# Editing a minibinder against a cyanobacterial stress protein

The target is a stress protein from Cyanobacteriota.

Target sequence: MGIQLTTGQRFSLKKQAPGLNALLCGLGWELAPRKGLKKLFKPDFDLDISVLCLNEEGKLQKNTDVVYYGNLTHPSGAISHLGDNLTGEHTTPNATEKHEEEEDDEEITDKEQILVTLPQVPKRVKKLVIVANIYEPSARRQNLGQVENAYVRLVDLEHEVEIARYNLSSDHYCSIETGIILAEIYRQPDNEGQWQVEVVAKGINVGSLQELAEQYS

Starting binder sequence: QSLLELHQEFVKVKNEIIALMRKMAALKAAGEEPSEEDDERLRELIARRRELKKEIDARGAEIWRRQ

This is the structural model for those sequences.
């Protein structure tokens, strides 16, 4: 099965981000009315958002350099997953029944968030990779081509400006992709105190976040 | 009260909860019980975290509507 987006699928928009200090990575649903659908239908997909912290060689140097539902806080304190489960066990992005009972979900809200405080990122970390992926896609027979009404986004939190948003609707992916690399945030080569954001929007096919992390080990 | 300030406080509270839970787990592993002060502090932090989560969601929804 050829991935229709393999060639030319990389969507790249580079921005120097002078003064970017606080980056919010969000994963959620678009709940605005679409195509006249009357009731909210939550997709049966289980999506997670993660940050991989890479060194100068583009590698994960420590197991704790992957921030996700199972490792909520990077040891530096610079990267924090704001998930509800403090025990590290996996939970569905919208697992609370309160979300369902609050019903009128025409408001768009992130279900999972990761806060990155860029000045606190250790100097050995040169690049951050923002990833969203399906939990256990093989066991659930799921891929990004089946995802509806979900998005992943980057926000300049200090200035309350959305830098990038990628809707995970099926228009951009074939039936085998199970995750997306949204963006890479890396230190500027000639001023490592400053960061640059590259919006990538590249589909990936991994069975787990661990499989993806192994590609950077 | 900015969205950034809310998120920063949320992270601070989360880190305090994690640190306290680790302390209490270490005491239990040593055959001891956490103090009543630790228990009360944990309950306060959990309540504060819940409160902040609601504020974050409400503030975020406002920003989203205006974009």
């Amino acid at each position: 099965m050829g991935i229709q987006l393999t060639t030319g699928q990389r969507f790249s928009l580079k921005k120097q981000a002078p003064g970017l200090n606080a980056l919010l990575c969000g994963l959620g649903w678009e709940l605005a009315p679409r195509k006249g659908l009357k009731k909210l239908f939550k997709p049966d997909f289980d999506l997670d958002i993660s940050v991989l912290c890479l060194n100068e060689e583009g590698k994960l140097q420590k197991n704790t350099d992957v921030v996700y539902y199972g490792n909520l806080t990077h040891p530096s304190g610079a990267i924090s997953h704001l998930g509800d489960n403090l025990t590290g066990e996996h939970t569905t992005p919208n697992a609370t029944e309160k979300h369902e009972e609050e019903e009128d979900d025409e408001e768009i809200t992130d279900k999972e968030q990761i806060l990155v405080t860029l000045p606190q990122v250790p100097k050995r970390v040169k690049k951050l990779v923002i990833v969203a992926n399906i939990y256990e896609p093989s066991a659930r027979r799921q891929n990004l081509g089946q995802v509806e009404n979900a998005y992943v986004r980057l926000v300049d939190l200090e200035h309350e400006v959305e830098i990038a948003r990628y809707n995970l609707s099926s228009d951009h992916y074939c039936s085998i992709e199970t995750g997306i690399i949204l963006a890479e945030i890396y230190r500027q080569p000639d001023n490592e105190g400053q960061w640059q954001v590259e919006v990538v929007a590249k589909g990936i096919n991994v069975g787990s976040l661990q499989e993806l992390a192994e590609q950077y080990s | 009260q900015s969205l950034l300030e809310l998120h920063q406080e949320f992270v601070k509270v989360k880190n305090e909860i994690i640190a306290l839970m680790r302390k209490m787990a270490a005491l239990k592993a040593a055959g001891e019980e956490p103090s009543e002060e630790d228990d009360e502090r944990l309950r306060e932090l959990i309540a504060r975290r819940r409160e902040l989560k609601k504020e974050i969601d409400a503030r975020g929804a406002e920003i989203w509507r205006r974009q």

All structures and binding outcomes described here were computed, not measured.

## D39Y/W64E

D39Y/W64E ranked far lower than the starting design, which remained the parent sequence. In the binder's second helix, Asp39 had made no steady target contact, while Trp64 had rested against target Arg153. Losing that aromatic surface may have been costly, but the variant could not be placed reliably on the target.

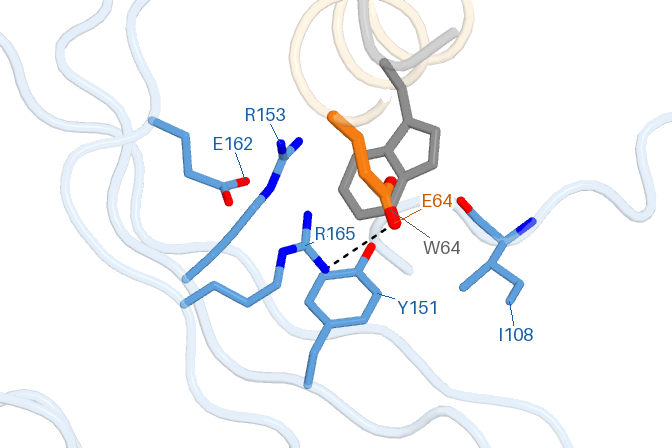
W64E near target Tyr151, Arg153 and Glu162, with the old side chain gray, the new one orange and target residues blue. Here and below, any dashes link polar atoms that lie close in one sampled model; a bond that most other predictions lack is treated as absent in the text.

## G60S/W64F

G60S/W64F was predicted to strengthen binding and became the parent sequence. Where the binder's Gly60 had made no steady contact, serine hydrogen-bonded to target Arg153. Phe64 traded tryptophan's contact with that arginine for packing against target Val155, Glu160, Val161 and Glu162. The smaller ring may have fitted better, though either edit could explain the gain.

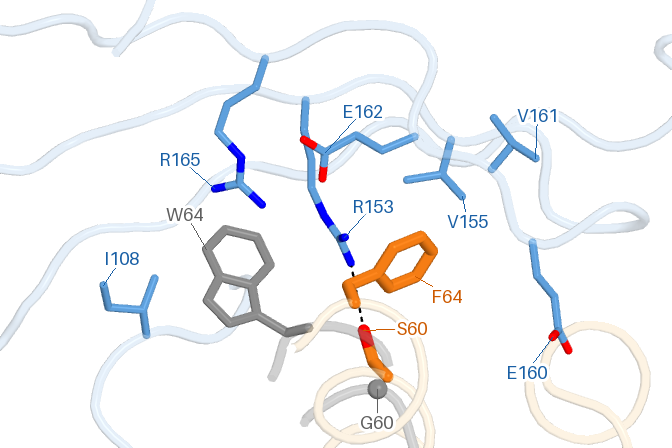
G60S/W64F beside target Arg153, Val155, Glu160, Val161 and Glu162.

## N15F/F64Y

Predicted affinity was much lower for N15F/F64Y, and the parent sequence was kept. The edits replaced the first helix's Asn15, which had hydrogen-bonded to target Thr73, and added a hydroxyl to the packed ring at binder position 64. With no trustworthy model of the complex, the cause stayed unclear.

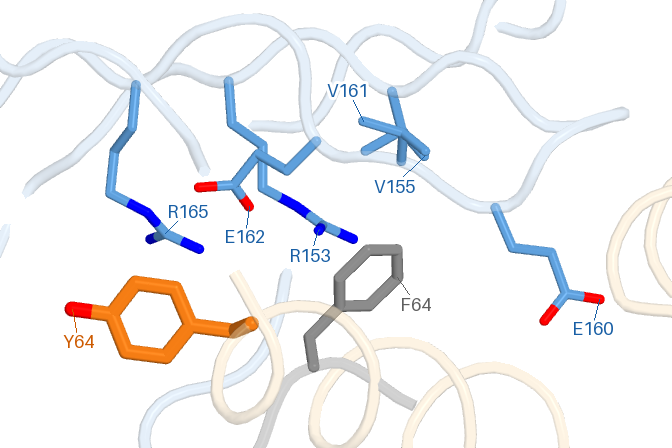
F64Y near target Val155, Glu160, Val161 and Glu162.

## M21I/D57R

M21I/D57R ranked lower and was dropped. Binder Asp57 had sat near the like-charged target Glu101, and arginine instead formed a salt bridge with target Glu102. However, Ile21 lost methionine's glancing contact with target Leu86 and Thr87, and binder Phe64 moved from target Val155 and Glu160 to Ile108 and Tyr151. Better charge pairing apparently did not offset the other changes.

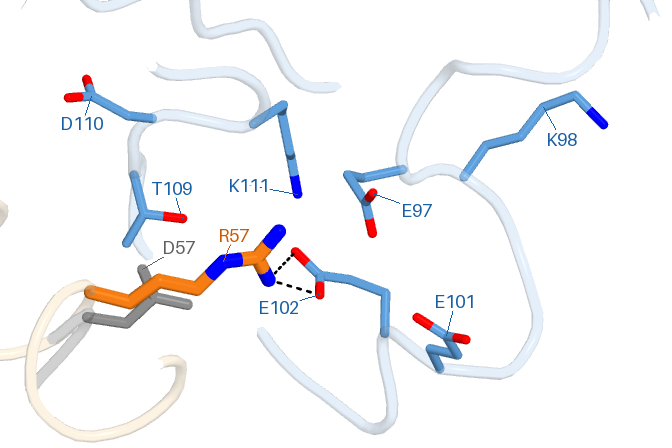
D57R beside target Glu101 and Glu102.

## V11Q/I63K

V11Q/I63K was a poorer predicted binder than the parent sequence, which stayed. Binder Gln11 kept valine's packing on target Ser80, hydrogen-bonded to it and reached Leu82. Lys63 added a salt bridge to target Glu160, which isoleucine had only packed against. These polar contacts may not have repaid the cost of stripping water from the new side chains.

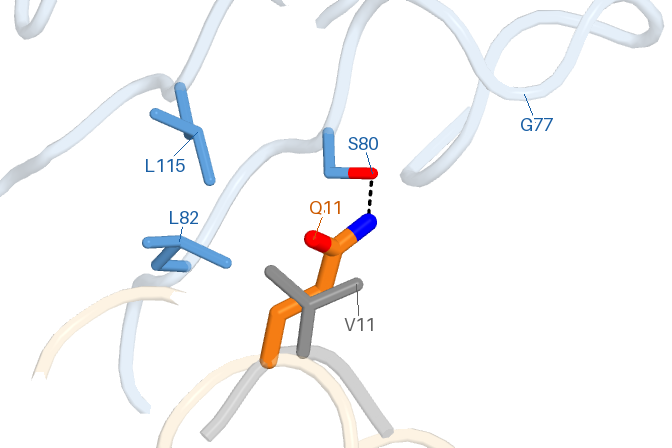
V11Q beside target Ser80, Leu82 and Leu115.

## V11A/R50L

V11A/R50L left predicted affinity about unchanged and was not adopted. Binder Val11 had packed against target Ser80, whereas alanine only grazed Ser80, Leu82 and Leu115. Neither residue at binder position 50 engaged the target steadily. Valine's packing thus seemed dispensable, although new bonds from binder Lys14 to the target backbone may have compensated.

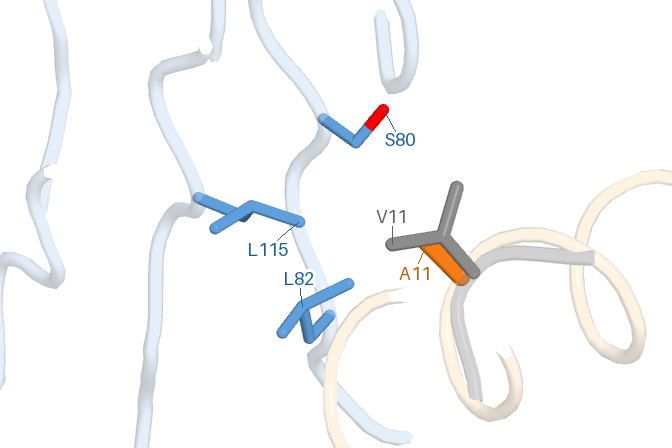
V11A near target Ser80, Leu82 and Leu115.

## R59Y

R59Y alone was predicted to weaken binding and was discarded. Binder Arg59 had formed a salt bridge with target Glu160. Tyrosine still hydrogen-bonded to that glutamate and packed against it, so the loss suggested that the positive charge mattered.

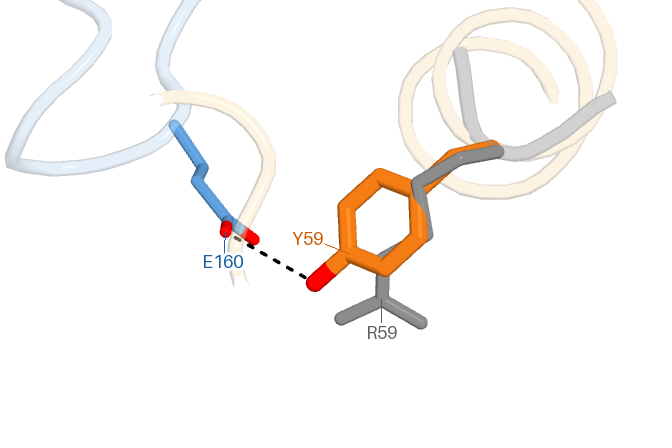
R59Y beside target Glu160.

## L3F/R49Q

The parent sequence was retained after L3F/R49Q ranked lower. Binder Phe3 met the same target residues as leucine, Leu157 and Glu160. Binder Arg49 had hydrogen-bonded to the target's Gly83 backbone and lain against Asp84 and Leu86, but glutamine held none of these. Releasing that loop was a plausible cause, as was the lost bond between binder His7 and target Gln113.

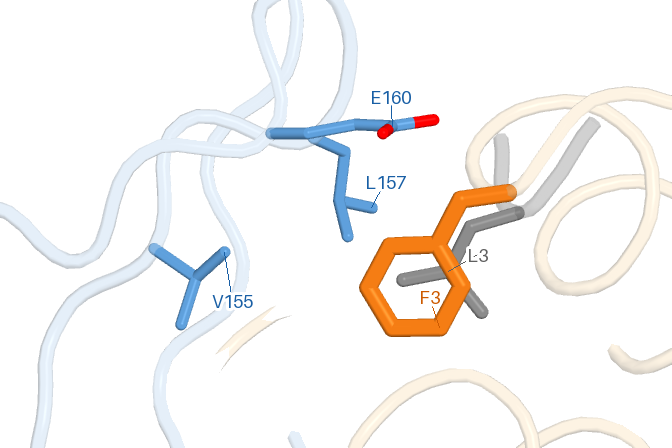
L3F beside target Leu157 and Glu160.

## R49Y/D57S

R49Y/D57S was predicted to impair binding severely and was set aside. Binder Tyr49 hydrogen-bonded to the target's Gly83 backbone and Asp84 but lacked arginine's packing on Asp84 and Leu86. Ser57 removed the like charge near target Glu101 and just brushed Thr109. The binder also shifted, losing hydrogen bonds to target Gln113 from His7 and to Thr73 from Lys14, so neither edit could be singled out.

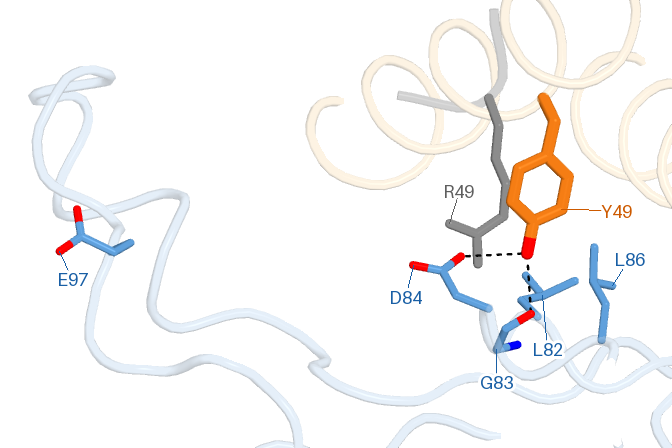
R49Y beside target Gly83, Asp84 and Leu86.

## H7I

H7I gave a better predicted binder and was carried forward. In the first helix, His7 had packed against target Leu24, Leu82 and Leu157 and hydrogen-bonded to Gln113. Isoleucine gave up that bond, kept the packing and also reached target Leu115. The binder shifted, and its Ser60 now bonded to Gln113. A branched hydrocarbon probably suited this leucine patch better than a polar ring.

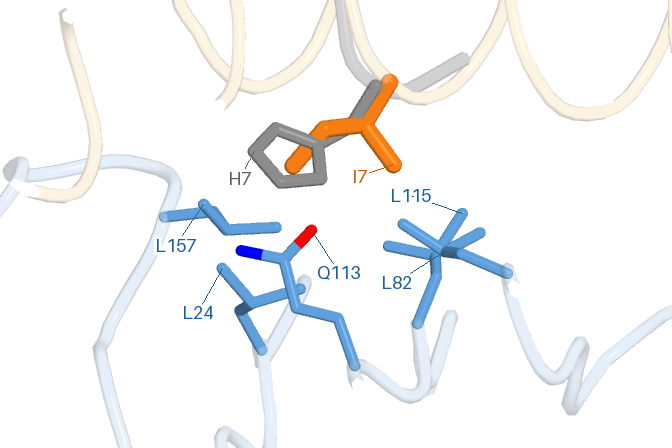
H7I among target Leu24, Leu82, Gln113, Leu115 and Leu157.

## K14Y/S60W

Predicted affinity was lower with K14Y/S60W, so the parent sequence stood. Binder Lys14 had hydrogen-bonded to the target backbone at His81 and Gly83, and Ser60 to target Gln113 and Arg153. Both rings substituted packing: Tyr14 on target Leu72, Thr73 and Leu86, and Trp60 on Leu24, Asp110, Arg153 and Val155. Their bulk may have caused the accompanying shift, which pulled binder Ile7 off target Leu24 and Leu115.

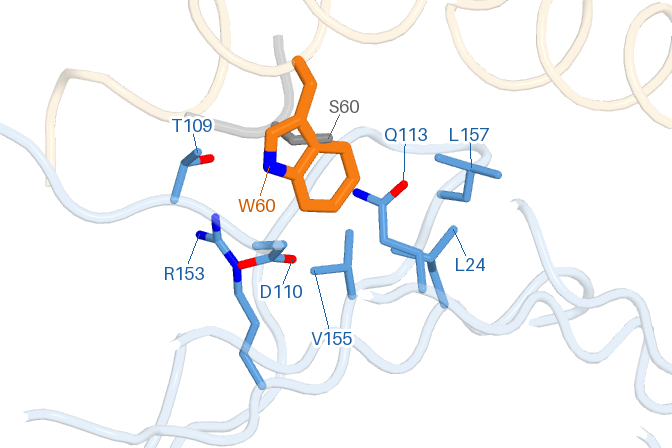
S60W near target Leu24, Asp110, Arg153 and Val155.

## K14Q/R49F

K14Q/R49F ranked higher and became the parent sequence. Binder Gln14 preserved lysine's bonds to the target's His81 and Gly83 backbone while packing against Leu72 instead of Leu82. Phe49 exchanged arginine's salt bridge with target Asp84 for packing across Asp84 and Leu86, and binder Ile17 regained contact with Leu86. Together, the edits may have covered this loop with less buried charge.

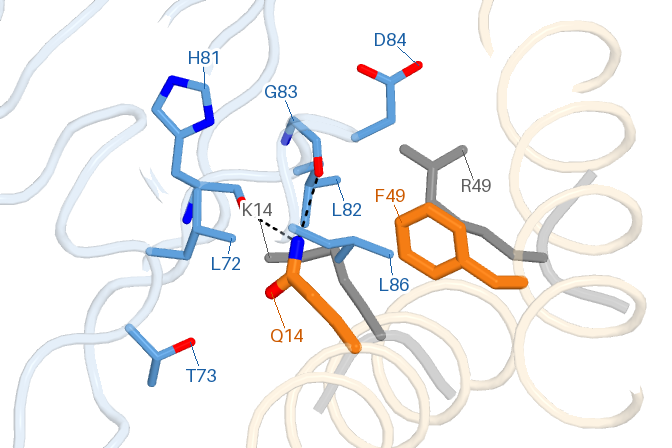
K14Q/R49F beside target Leu72, His81, Gly83, Asp84 and Leu86.

## I7F/I17L

I7F/I17L was predicted to weaken binding and was not kept. Binder Leu17 packed on target Leu86 just as isoleucine had. Phe7 stayed on target Leu24, Leu82 and Leu157 but met Gln113 in place of Leu115, while binder Ile63 lost target Val161 and Glu162. The ring may have fitted the patch less well, though it was not tested alone.

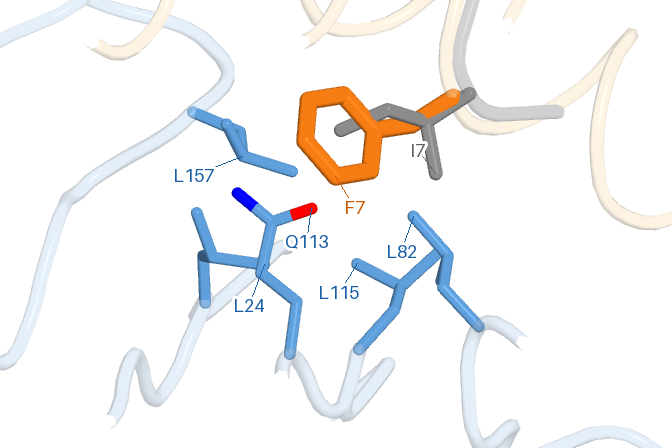
I7F among target Leu24, Leu82, Gln113, Leu115 and Leu157.

## I7V/S60G

I7V/S60G ranked about level with the parent sequence, which was retained. Binder Val7 lost target Leu24 but held Leu82, Leu115 and Leu157. Gly60 kept the backbone bond to target Arg153, and binder Lys53 took over serine's partner, Gln113. Smaller residues therefore seemed tolerable at both positions.

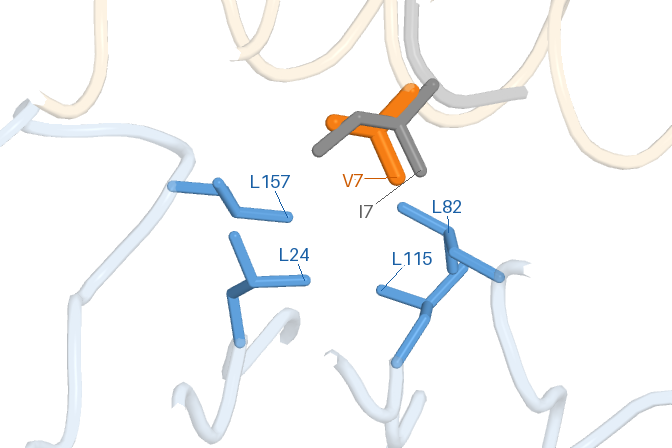
I7V among target Leu24, Leu82, Leu115 and Leu157.

## Q14L/F49R

Q14L/F49R was a far poorer predicted binder and was discarded. Binder Arg49 packed on target Asp84 and Leu86 as phenylalanine had, adding a salt bridge to Asp84 and a bond to the Gly83 backbone. Leu14 still touched target Leu72 but could not donate glutamine's hydrogen bonds to His81 and Gly83. Since arginine had served in earlier parents, Leu14 was the likelier cause.

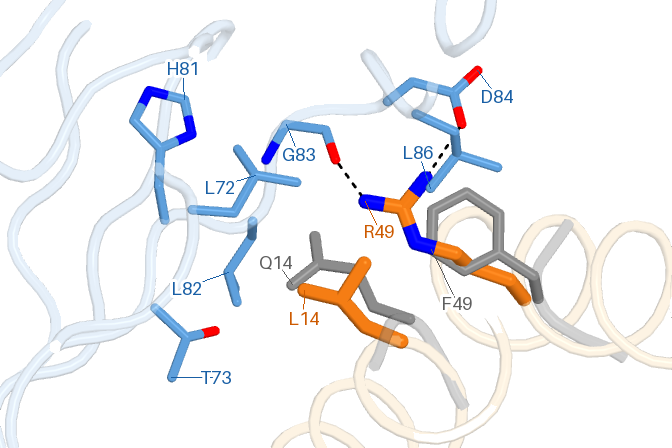
Q14L/F49R beside target Leu72, His81, Gly83, Asp84 and Leu86.

## Q14Y/Q67D

Predicted affinity was much lower for Q14Y/Q67D, leaving the parent sequence in place. Binder Tyr14 packed on target Leu72 and Leu86 without glutamine's backbone bonds. At the binder's C-terminus, Gln67 had rested on target Arg165, whereas aspartate only skimmed Met1. Binder Phe64 also lost its backbone bond to Arg165, and Ile7 left target Leu24, so both edits may have contributed.

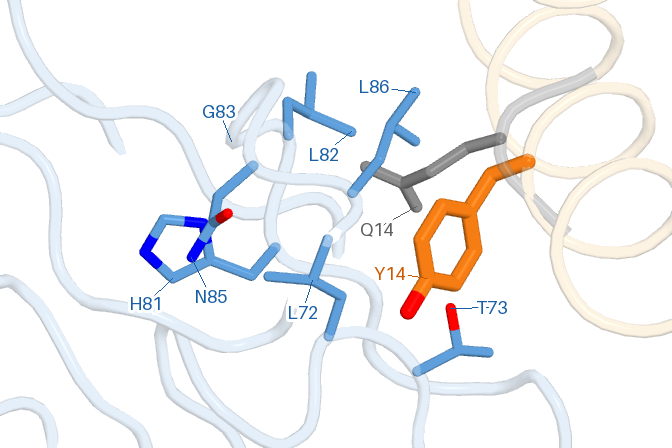
Q14Y beside target Leu72, His81, Gly83 and Leu86.

## The final design

The best design carried H7I/K14Q/R49F/G60S/W64F. It ranked far higher than the starting design, and its interface was modelled with confidence.

Final binder sequence: QSLLELIQEFVKVQNEIIALMRKMAALKAAGEEPSEEDDERLRELIARFRELKKEIDARSAEIFRRQ

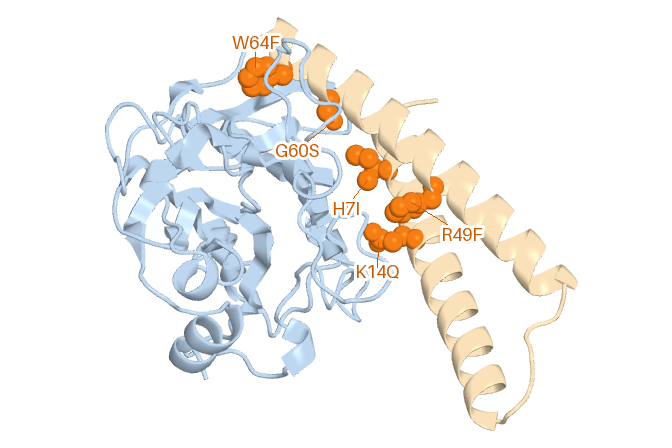
The final complex, with the target pale blue, the binder pale orange and side chains that differ from the start as orange spheres.

## What this target wants from a binder

The predictions favored a branched aliphatic residue at binder position 7, against target Leu24, Leu82, Leu115 and Leu157. Isoleucine was the only gain isolated by a single edit, and valine appeared tolerable. Binder Leu3, Leu4 and Phe10 packed around it.

At the target loop following His81, they favored a hydrogen-bond donor at binder position 14, best glutamine paired with Phe49 over target Asp84 and Leu86. Every variant with leucine or tyrosine at 14 ranked lower, though each carried another edit.

Along the target's strands, the predictions favored Arg59 opposite Glu160, a small residue at binder position 60 near Gln113 and Arg153, and hydrophobic packing from Ile63 and Phe64. In the final model, Ile63 covered target Val155 and Val161, while Phe64 lay against Tyr151, Arg153 and Arg165.

The changes to avoid, on mostly paired evidence, were rings at binder positions 7 and 60, glutamate or tyrosine at 64, and glutamine or tyrosine at 49. An added salt bridge was no guarantee of higher predicted affinity.